# Shaping a nanobody against an Imm27 family immunity protein

The surface this nanobody covers is a patchwork of strands, loops and helix on an Imm27 family immunity protein from Rufibacter sediminis. Nothing here is measured in a lab: structures and outcomes alike are computed predictions.

Target sequence: MRSLYKISLSGRMKLKKEEKELIGHWRVDGMLMKLDDVSQRIKELTESHLLKIATDESGWKVLYKDQEDGRFWELVYSESQMHGGGAPTLVHLSEAEAKESYMVVS

Starting nanobody: QVQLVESGGGLVQPGGSLRLSCAASRSISRFLIMGWYRQAPGKERESVASHFISGSTYYADSVKGRFTISRDNAKNTVYLQMNSLKPEDTAVYYCTTKEPFSWDPSWGQGTQVTVSS

In silico complex, binder last:
């Protein structure tokens, strides 16, 4: 039980090699907007695993770097109703894409 | 952290109109979502309308074609125009918003709308 719990938490706190996009959704639950499980994982990854590198001019896009493998990730917010409107999405960027959109050196 | 104050509620006859206002304590130009929810006695709070920073809008099926949400960035205010009101629209209406760098939305105190003969 404890080892499965630890493995599950560890896996949740890392981005797998094959992952390219985490798409969050909002849910309305009574009086509150609630984060879905993917949105909560995005929040946890950006708060404790990923290194914040830069923010765009709008303040709504944020570049992160995964220091374990050097991959870049961009936090954006969807306005589509399919994604619950305003929910976070975490998207892999190549080094070239990150450099083009943000003035960063790898 | 932003404070939201609703106004414009009241008593109106069926078929009537009301315009609700939601005044924010600071600039709303960067708010991702401004929205309206309502709660009738004994029921859960439900989404009514949302206005996104892009200009896109969302409406619940029960209010489509009757309600219109809009923003006035100069006045830091979001409006809900409610036309063709029905008794089932009776509720406390709450304004909500999500601002940059916040994971949780902010809520107003609510304004009562009563549709009754």

Numbering runs sequentially along each chain, not by an antibody scheme. Mutations are always in the nanobody, whose binding loops are CDR1, CDR2 and CDR3. Each variant is built on and compared with the incumbent, the best design so far. The first incumbent is the starting nanobody, which the model cannot place reliably on the target.

## I53G/K98L

Q: What follows from removing a CDR2 side chain and a CDR3 charge?

A: Predicted binding is about the same, so the incumbent stays. L98 rests against target Y77 and G86, while G53 only grazes target W60. These contacts bring no evident gain.

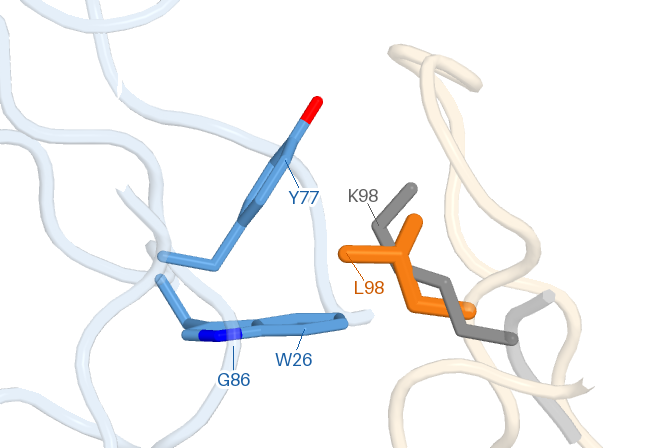
K98L near target W26, Y77 and G86, with the old side chain gray, the new one orange and target residues blue. Throughout, dashed lines are the polar contacts of just the one model drawn; some don't hold up in repeat predictions, and the text doesn't count them.

## Y58S

Q: Does swapping a CDR2 aromatic for small, polar serine matter?

A: The predicted effect is neutral, and the mutation is dropped. Neither design has a dependable placement, so contacts offer no explanation.

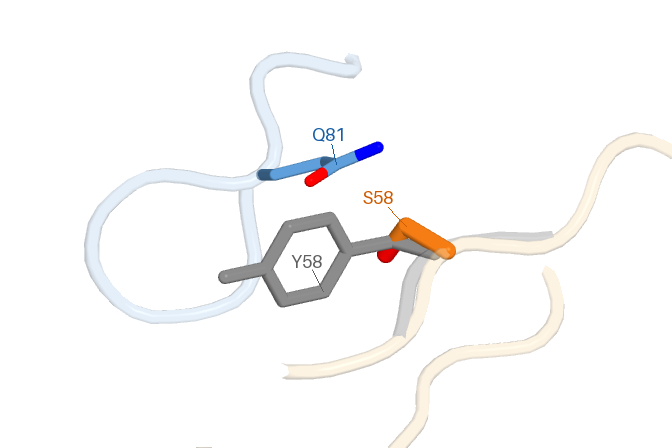
Y58S near target Q81, with the old binder superposed on the new pose.

## L32S/W103L/P105Y

Q: How does a polar residue in CDR1 fare alongside a reshaped CDR3?

A: The variant scores below the incumbent. It trims hydrophobic side chains at 32 and 103, but without a trustworthy complex the cause is unclear.

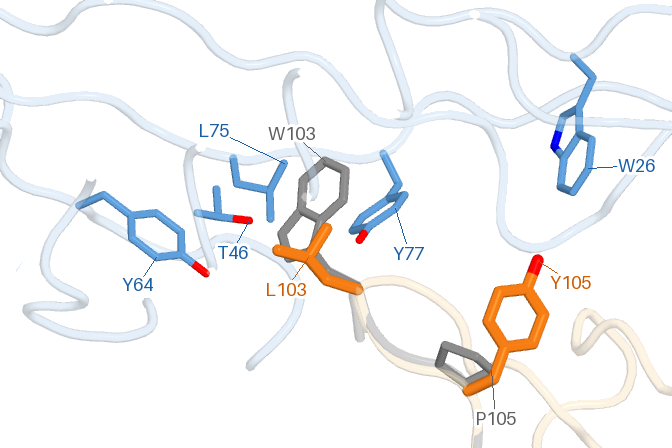
W103L and P105Y near target W26, L75 and Y77, with the old binder superposed.

## S54W/P100Y/F101R

Q: What about new aromatics in CDR2 and CDR3, plus a positive charge?

A: This variant is less likely to bind, by the model. Its position remains uncertain, and no single mutation can be blamed.

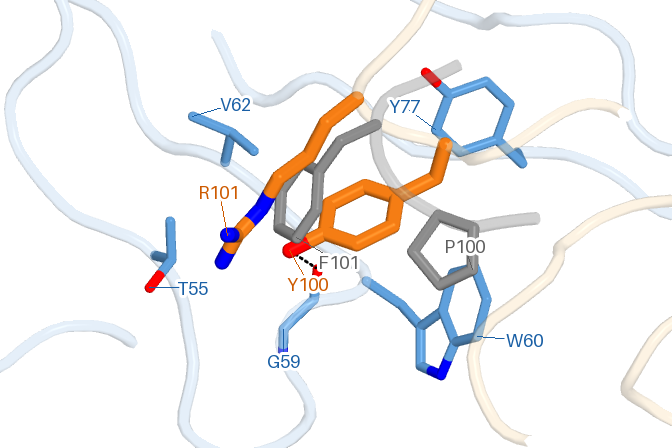
P100Y and F101R near target W60, V62 and Y77.

## F52T/S54A

Q: What happens when two CDR2 side chains shrink?

A: The predicted effect is negative. An aromatic ring and the serine's hydroxyl go, but there are still no reliable contacts to interpret.

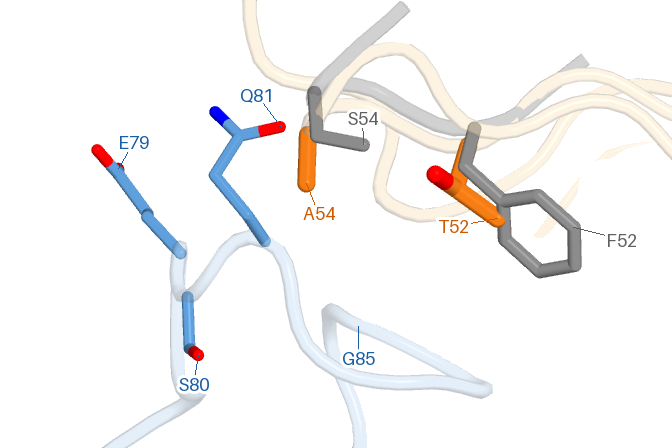
F52T and S54A near target E79, Q81 and G85, with the old binder superposed.

## L32F/I33Y/K98L

Q: How do two CDR1 aromatics combine with leucine in CDR3?

A: The variant is predicted to bind far better and becomes the incumbent. The nanobody now has a defined seat: F32 meets target W60, Y77, S78, E79 and G86, Y33 lies over target G85 and G86, and L98 touches target W60, Y77 and G86.

Glycines leave backbone exposed for flat rings to cover, and leucine is easier to bury among aromatics than charged lysine. Both may contribute, though the credit belongs to the set.

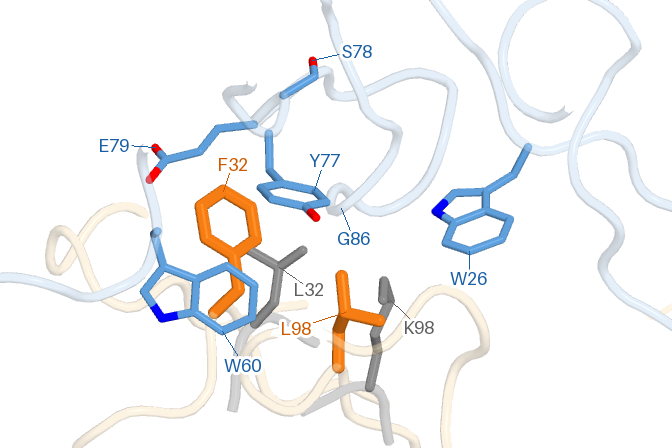
L32F and K98L near target W60, Y77, E79 and G86.

## P105F

Q: What does phenylalanine do in place of this CDR3 proline?

A: It is predicted to be harmless but no improvement, and is not kept. Either residue touches target W26. The nanobody shifts, with Y33 reaching target W26 and M33 while F32 leaves target S78 and E79, so gains and losses may cancel.

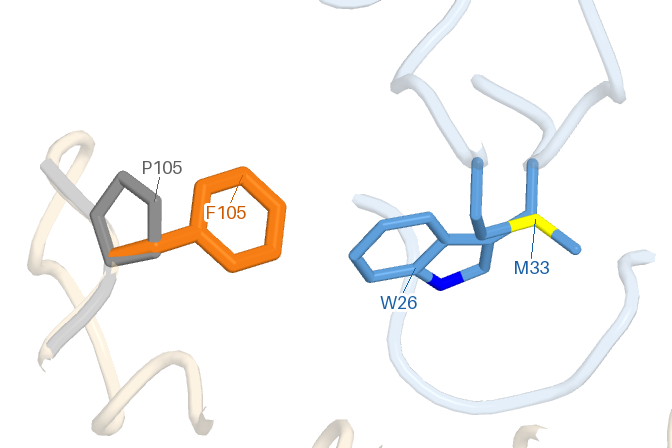
P105F near target W26 and M33, with the old binder superposed.

## F32L

Q: What if this CDR1 position returns to leucine?

A: The variant scores above the incumbent and replaces it. L32 keeps only target Y77 and G86 from the ring's contacts, and the nanobody repositions. R30 trades its backbone hydrogen bond to target W60 for one to the backbone of target G59, and leans against W60. Y33 leaves target G85 and gains target W26.

The smaller side chain may let its neighbors settle better. It also shows that the earlier gain does not require F32: only I33Y/K98L now differs from the start.

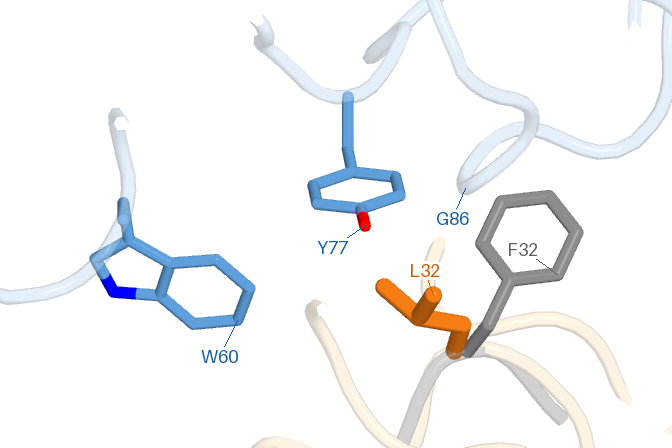
F32L near target W60, Y77 and G86, with the old binder superposed.

## F101Y

Q: How much difference does one hydroxyl on a CDR3 ring make?

A: The predicted effect is strongly negative. F101 nestles among target G59, W60, K61, V62, L75 and Y77. Tyrosine keeps the backbone hydrogen bond to Y77 and adds a bond to the backbone of G59, but fits closely against only G59 and V62. Nanobody W103 also loses target I42. This largely hydrophobic pocket seems to accommodate the hydroxyl poorly.

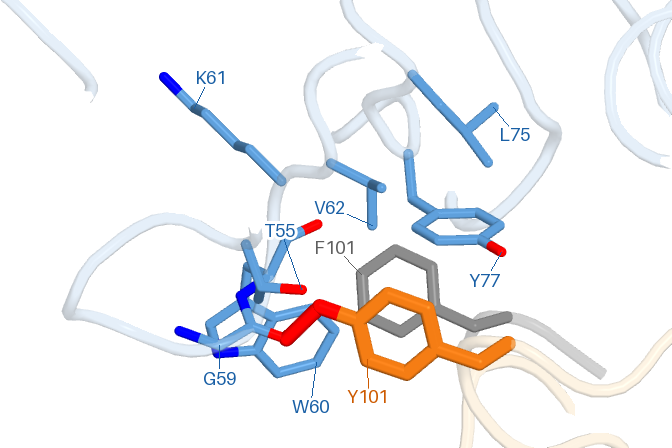
F101Y near target G59, W60, V62, L75 and Y77.

## Y33F/F52Y

Q: What if CDR1 loses a hydroxyl and CDR2 gains one?

A: Binding is predicted to be far worse. Both original rings touch target W26 and M33, and both replacements leave them as the nanobody shifts. F33 merely brushes target G85 and G86, while Y52 moves to target E79 and G85. Uncovering the hydrophobic patch is a plausible cause, though either mutation could be responsible.

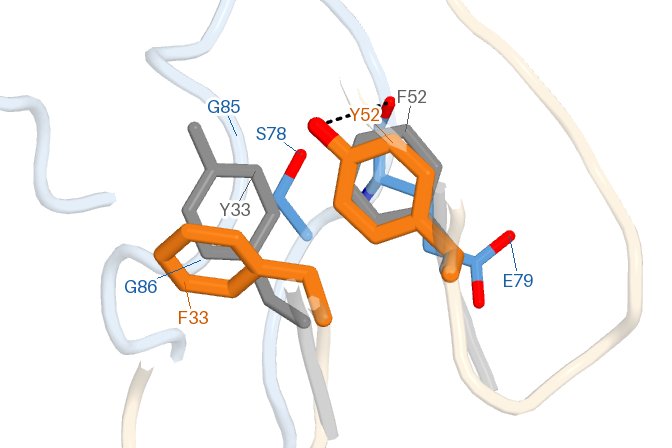
Y33F and F52Y near target E79, G85 and G86, with the old binder superposed.

## F52L/I53M/F101Y

Q: How does tyrosine at 101 fare with two hydrophobic swaps in CDR2?

A: The variant scores far below the incumbent and loses its defined placement. F52's contacts and I53's hold on target W60 are at stake, but F101Y alone is already very damaging, so the CDR2 mutations cannot be judged.

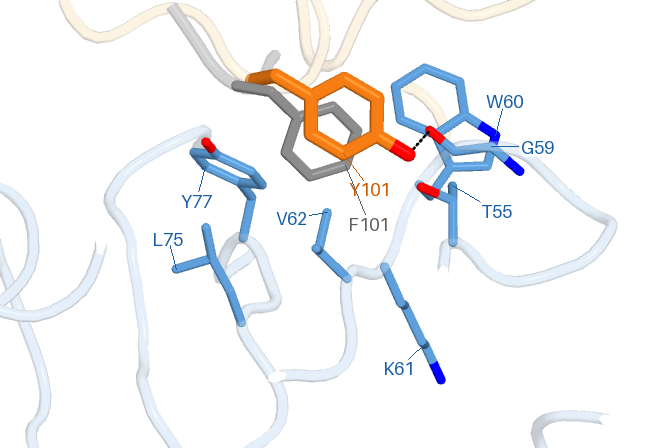
F101Y near target W60, V62, L75 and Y77.

## Y33V/S54Y

Q: What comes of a smaller residue in CDR1 and a larger one in CDR2?

A: The variant scores about level, leaving the incumbent in place. V33 keeps target W26 but loses target M33, whose backbone gains a hydrogen bond from framework S47. Y54 exchanges serine's hydrogen bonds with target Q81 and G84 for contact with target E79 and G85. In this combination, position 33 needs no ring.

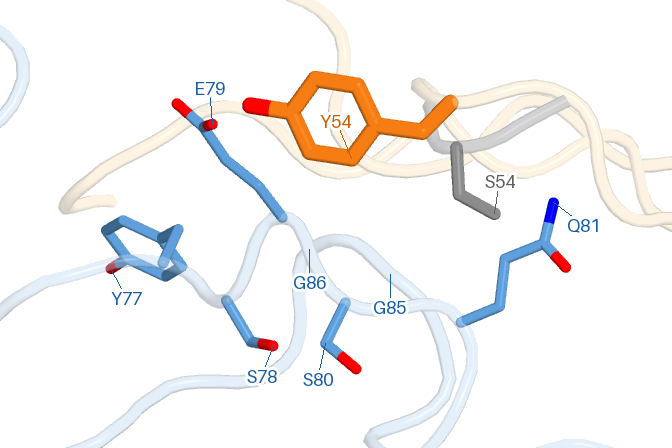
S54Y near target E79, Q81 and G85.

## R30G/S54M

Q: What happens with glycine in CDR1 and methionine in CDR2?

A: The model finds this variant far less likely to bind and cannot seat it reliably. Glycine cannot reproduce R30's contacts with target G59 and W60, and methionine lacks S54's hydroxyl. Since the previous variant tolerates losing that serine, R30G is the likelier cause, though it is not tested alone.

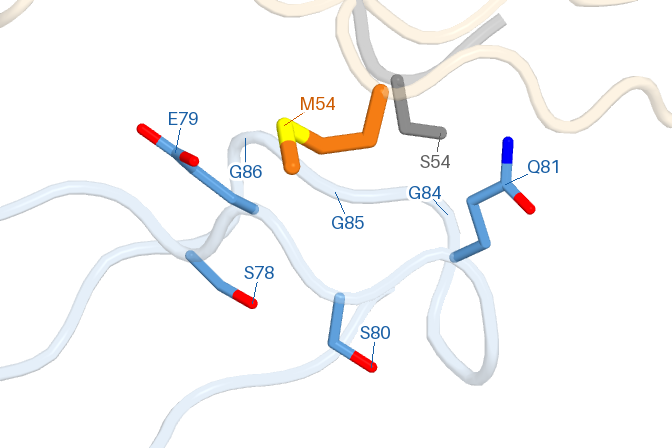
S54M near target Q81, G84 and G85, with the variant superposed on the earlier pose.

## L32T/W103E

Q: How do polar replacements in CDR1 and CDR3 fare?

A: They are predicted to be very harmful, and no dependable complex forms. In the incumbent, L32 covers target Y77 and G86, while W103 lies against target P88 and helix residues I42 and K43. Threonine and glutamate probably offer too little nonpolar surface, even with a lysine nearby for the acid.

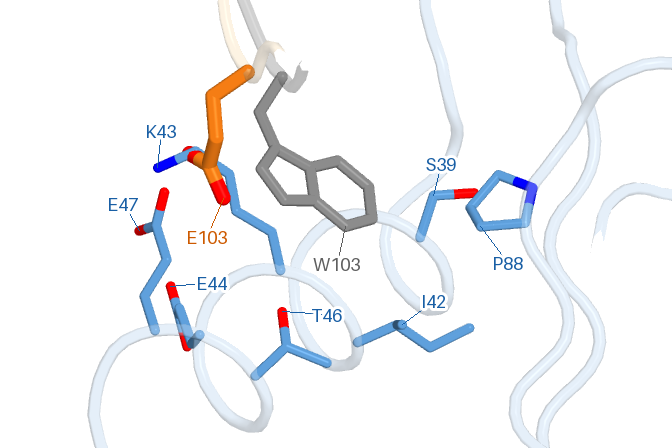
W103E near target I42, K43 and P88, with the variant superposed on the earlier pose.

## S102Q/P105F

Q: What does phenylalanine at 105 do alongside glutamine in CDR3?

A: The pair is predicted to bind better and becomes the incumbent. F105 reaches target W26, ring against ring, where proline now has no lasting contact. Neither serine nor glutamine at 102 touches the target consistently.

The added aromatic contact is a plausible reason. However, P105F alone is neutral on the earlier F32 design, so the changed background or Q102 may matter too.

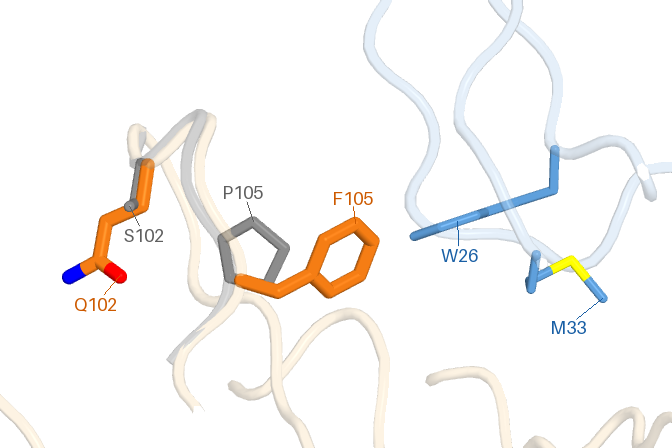
S102Q and P105F near target W26 and M33.

## F52Y/L98G/P100Y

Q: What about tyrosines in CDR2 and CDR3, together with a CDR3 glycine?

A: The variant scores far below the incumbent, with no reliable placement. It alters F52 and L98, both now against target W26, and P100, against target W60. Stripping a side chain and replacing a rigid proline could also loosen CDR3. F52Y again accompanies a large loss, but is never isolated.

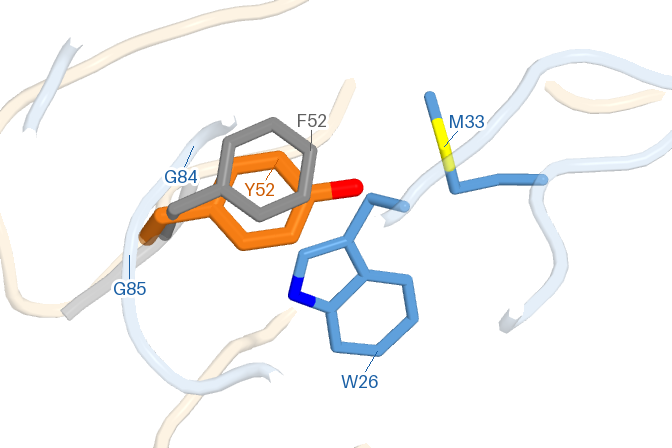
F52Y near target W26, M33 and G84, with the variant superposed on the earlier pose.

## Y58A

Q: What does cutting this CDR2 tyrosine back to alanine do?

A: The predicted effect is negative. Y58 covers target V28 and M33, whereas alanine scarcely reaches M33, and framework E44 loses target M31. The ring probably supplies useful hydrophobic cover. The earlier neutral Y58S comes from a design with no settled interface to lose.

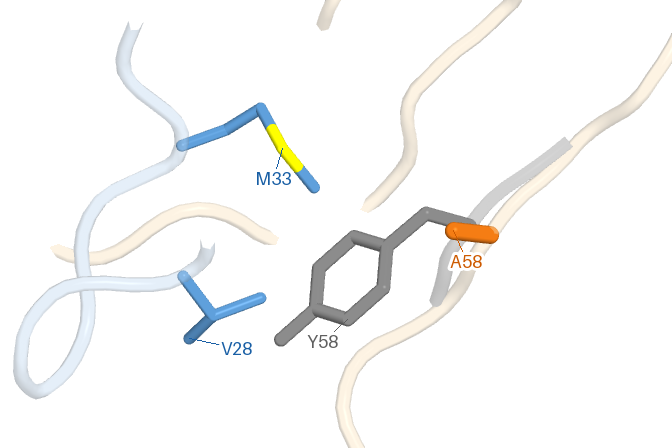
Y58A near target V28 and M33.

## I53R/F101G

Q: How does arginine in CDR2 combine with glycine in CDR3?

A: The variant is predicted to bind worse. R53 keeps isoleucine's contact with target W60 and adds a salt bridge to target E79, backbone hydrogen bonds at target Y77 and G84, and contact with target G85 and G86. G101 retains only its backbone bond to target Y77. Emptying that pocket probably outweighs whatever arginine offers.

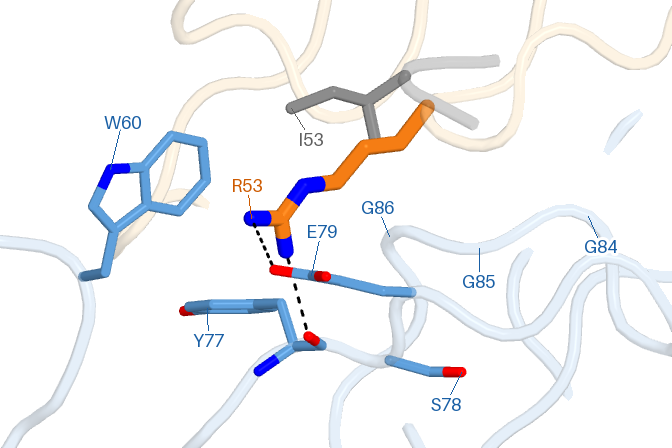
I53R near target W60, Y77, E79 and G84.

## S56V

Q: What changes with valine in place of this CDR2 serine?

A: Predicted binding hardly moves, and the incumbent stays. Valine presses against target Q81 and G84, which serine only skims, and S54 gains a backbone hydrogen bond with G84. The extra contact brings no evident benefit.

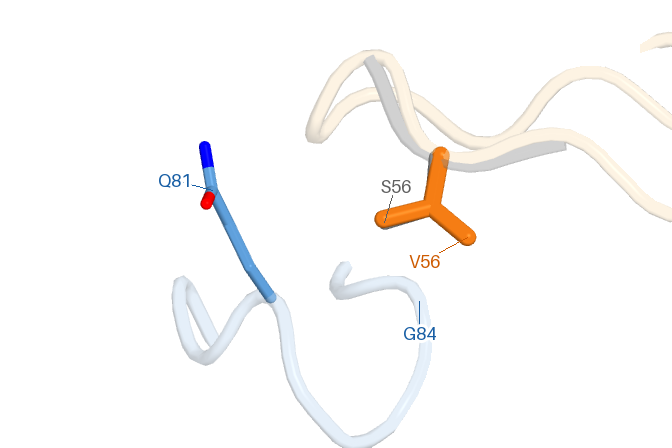
S56V near target Q81 and G84.

## What this target wants from a binder

The best design carries I33Y/K98L/S102Q/P105F. It scores far above the start, and its interface is confidently predicted.

Final nanobody: QVQLVESGGGLVQPGGSLRLSCAASRSISRFLYMGWYRQAPGKERESVASHFISGSTYYADSVKGRFTISRDNAKNTVYLQMNSLKPEDTAVYYCTTLEPFQWDFSWGQGTQVTVSS

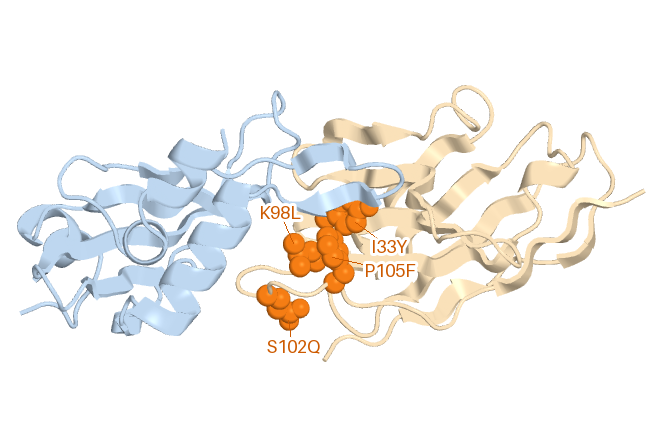
The final complex, target pale blue and nanobody pale orange, with side chains that differ from the start as orange spheres.

The predictions favor hydrophobic cover of two neighboring regions. At target W60, V62, L75 and Y77, they favor phenylalanine at nanobody position 101, with leucine rather than phenylalanine at 32 nearby. Across target W26, V28 and M33, they favor the nanobody's Y33, F52, L98, F105 and Y58, although valine can serve at 33 alongside Y54.

On evidence from combined mutations, R30 is worth keeping at target G59 and W60, as is W103 at target I42, K43 and P88. The nanobody's framework also takes part, with Y37, E44, E46 and S47 along target M31 to M33. Positions 54 and 56 appear more forgiving.

The predictions argue against adding a hydroxyl at 101, emptying its pocket, trimming Y58, or making 32 and 103 polar together, and they cast suspicion on tyrosine at 52. New hydrogen bonds or a salt bridge do not rescue the variants that give up hydrophobic fit at 101.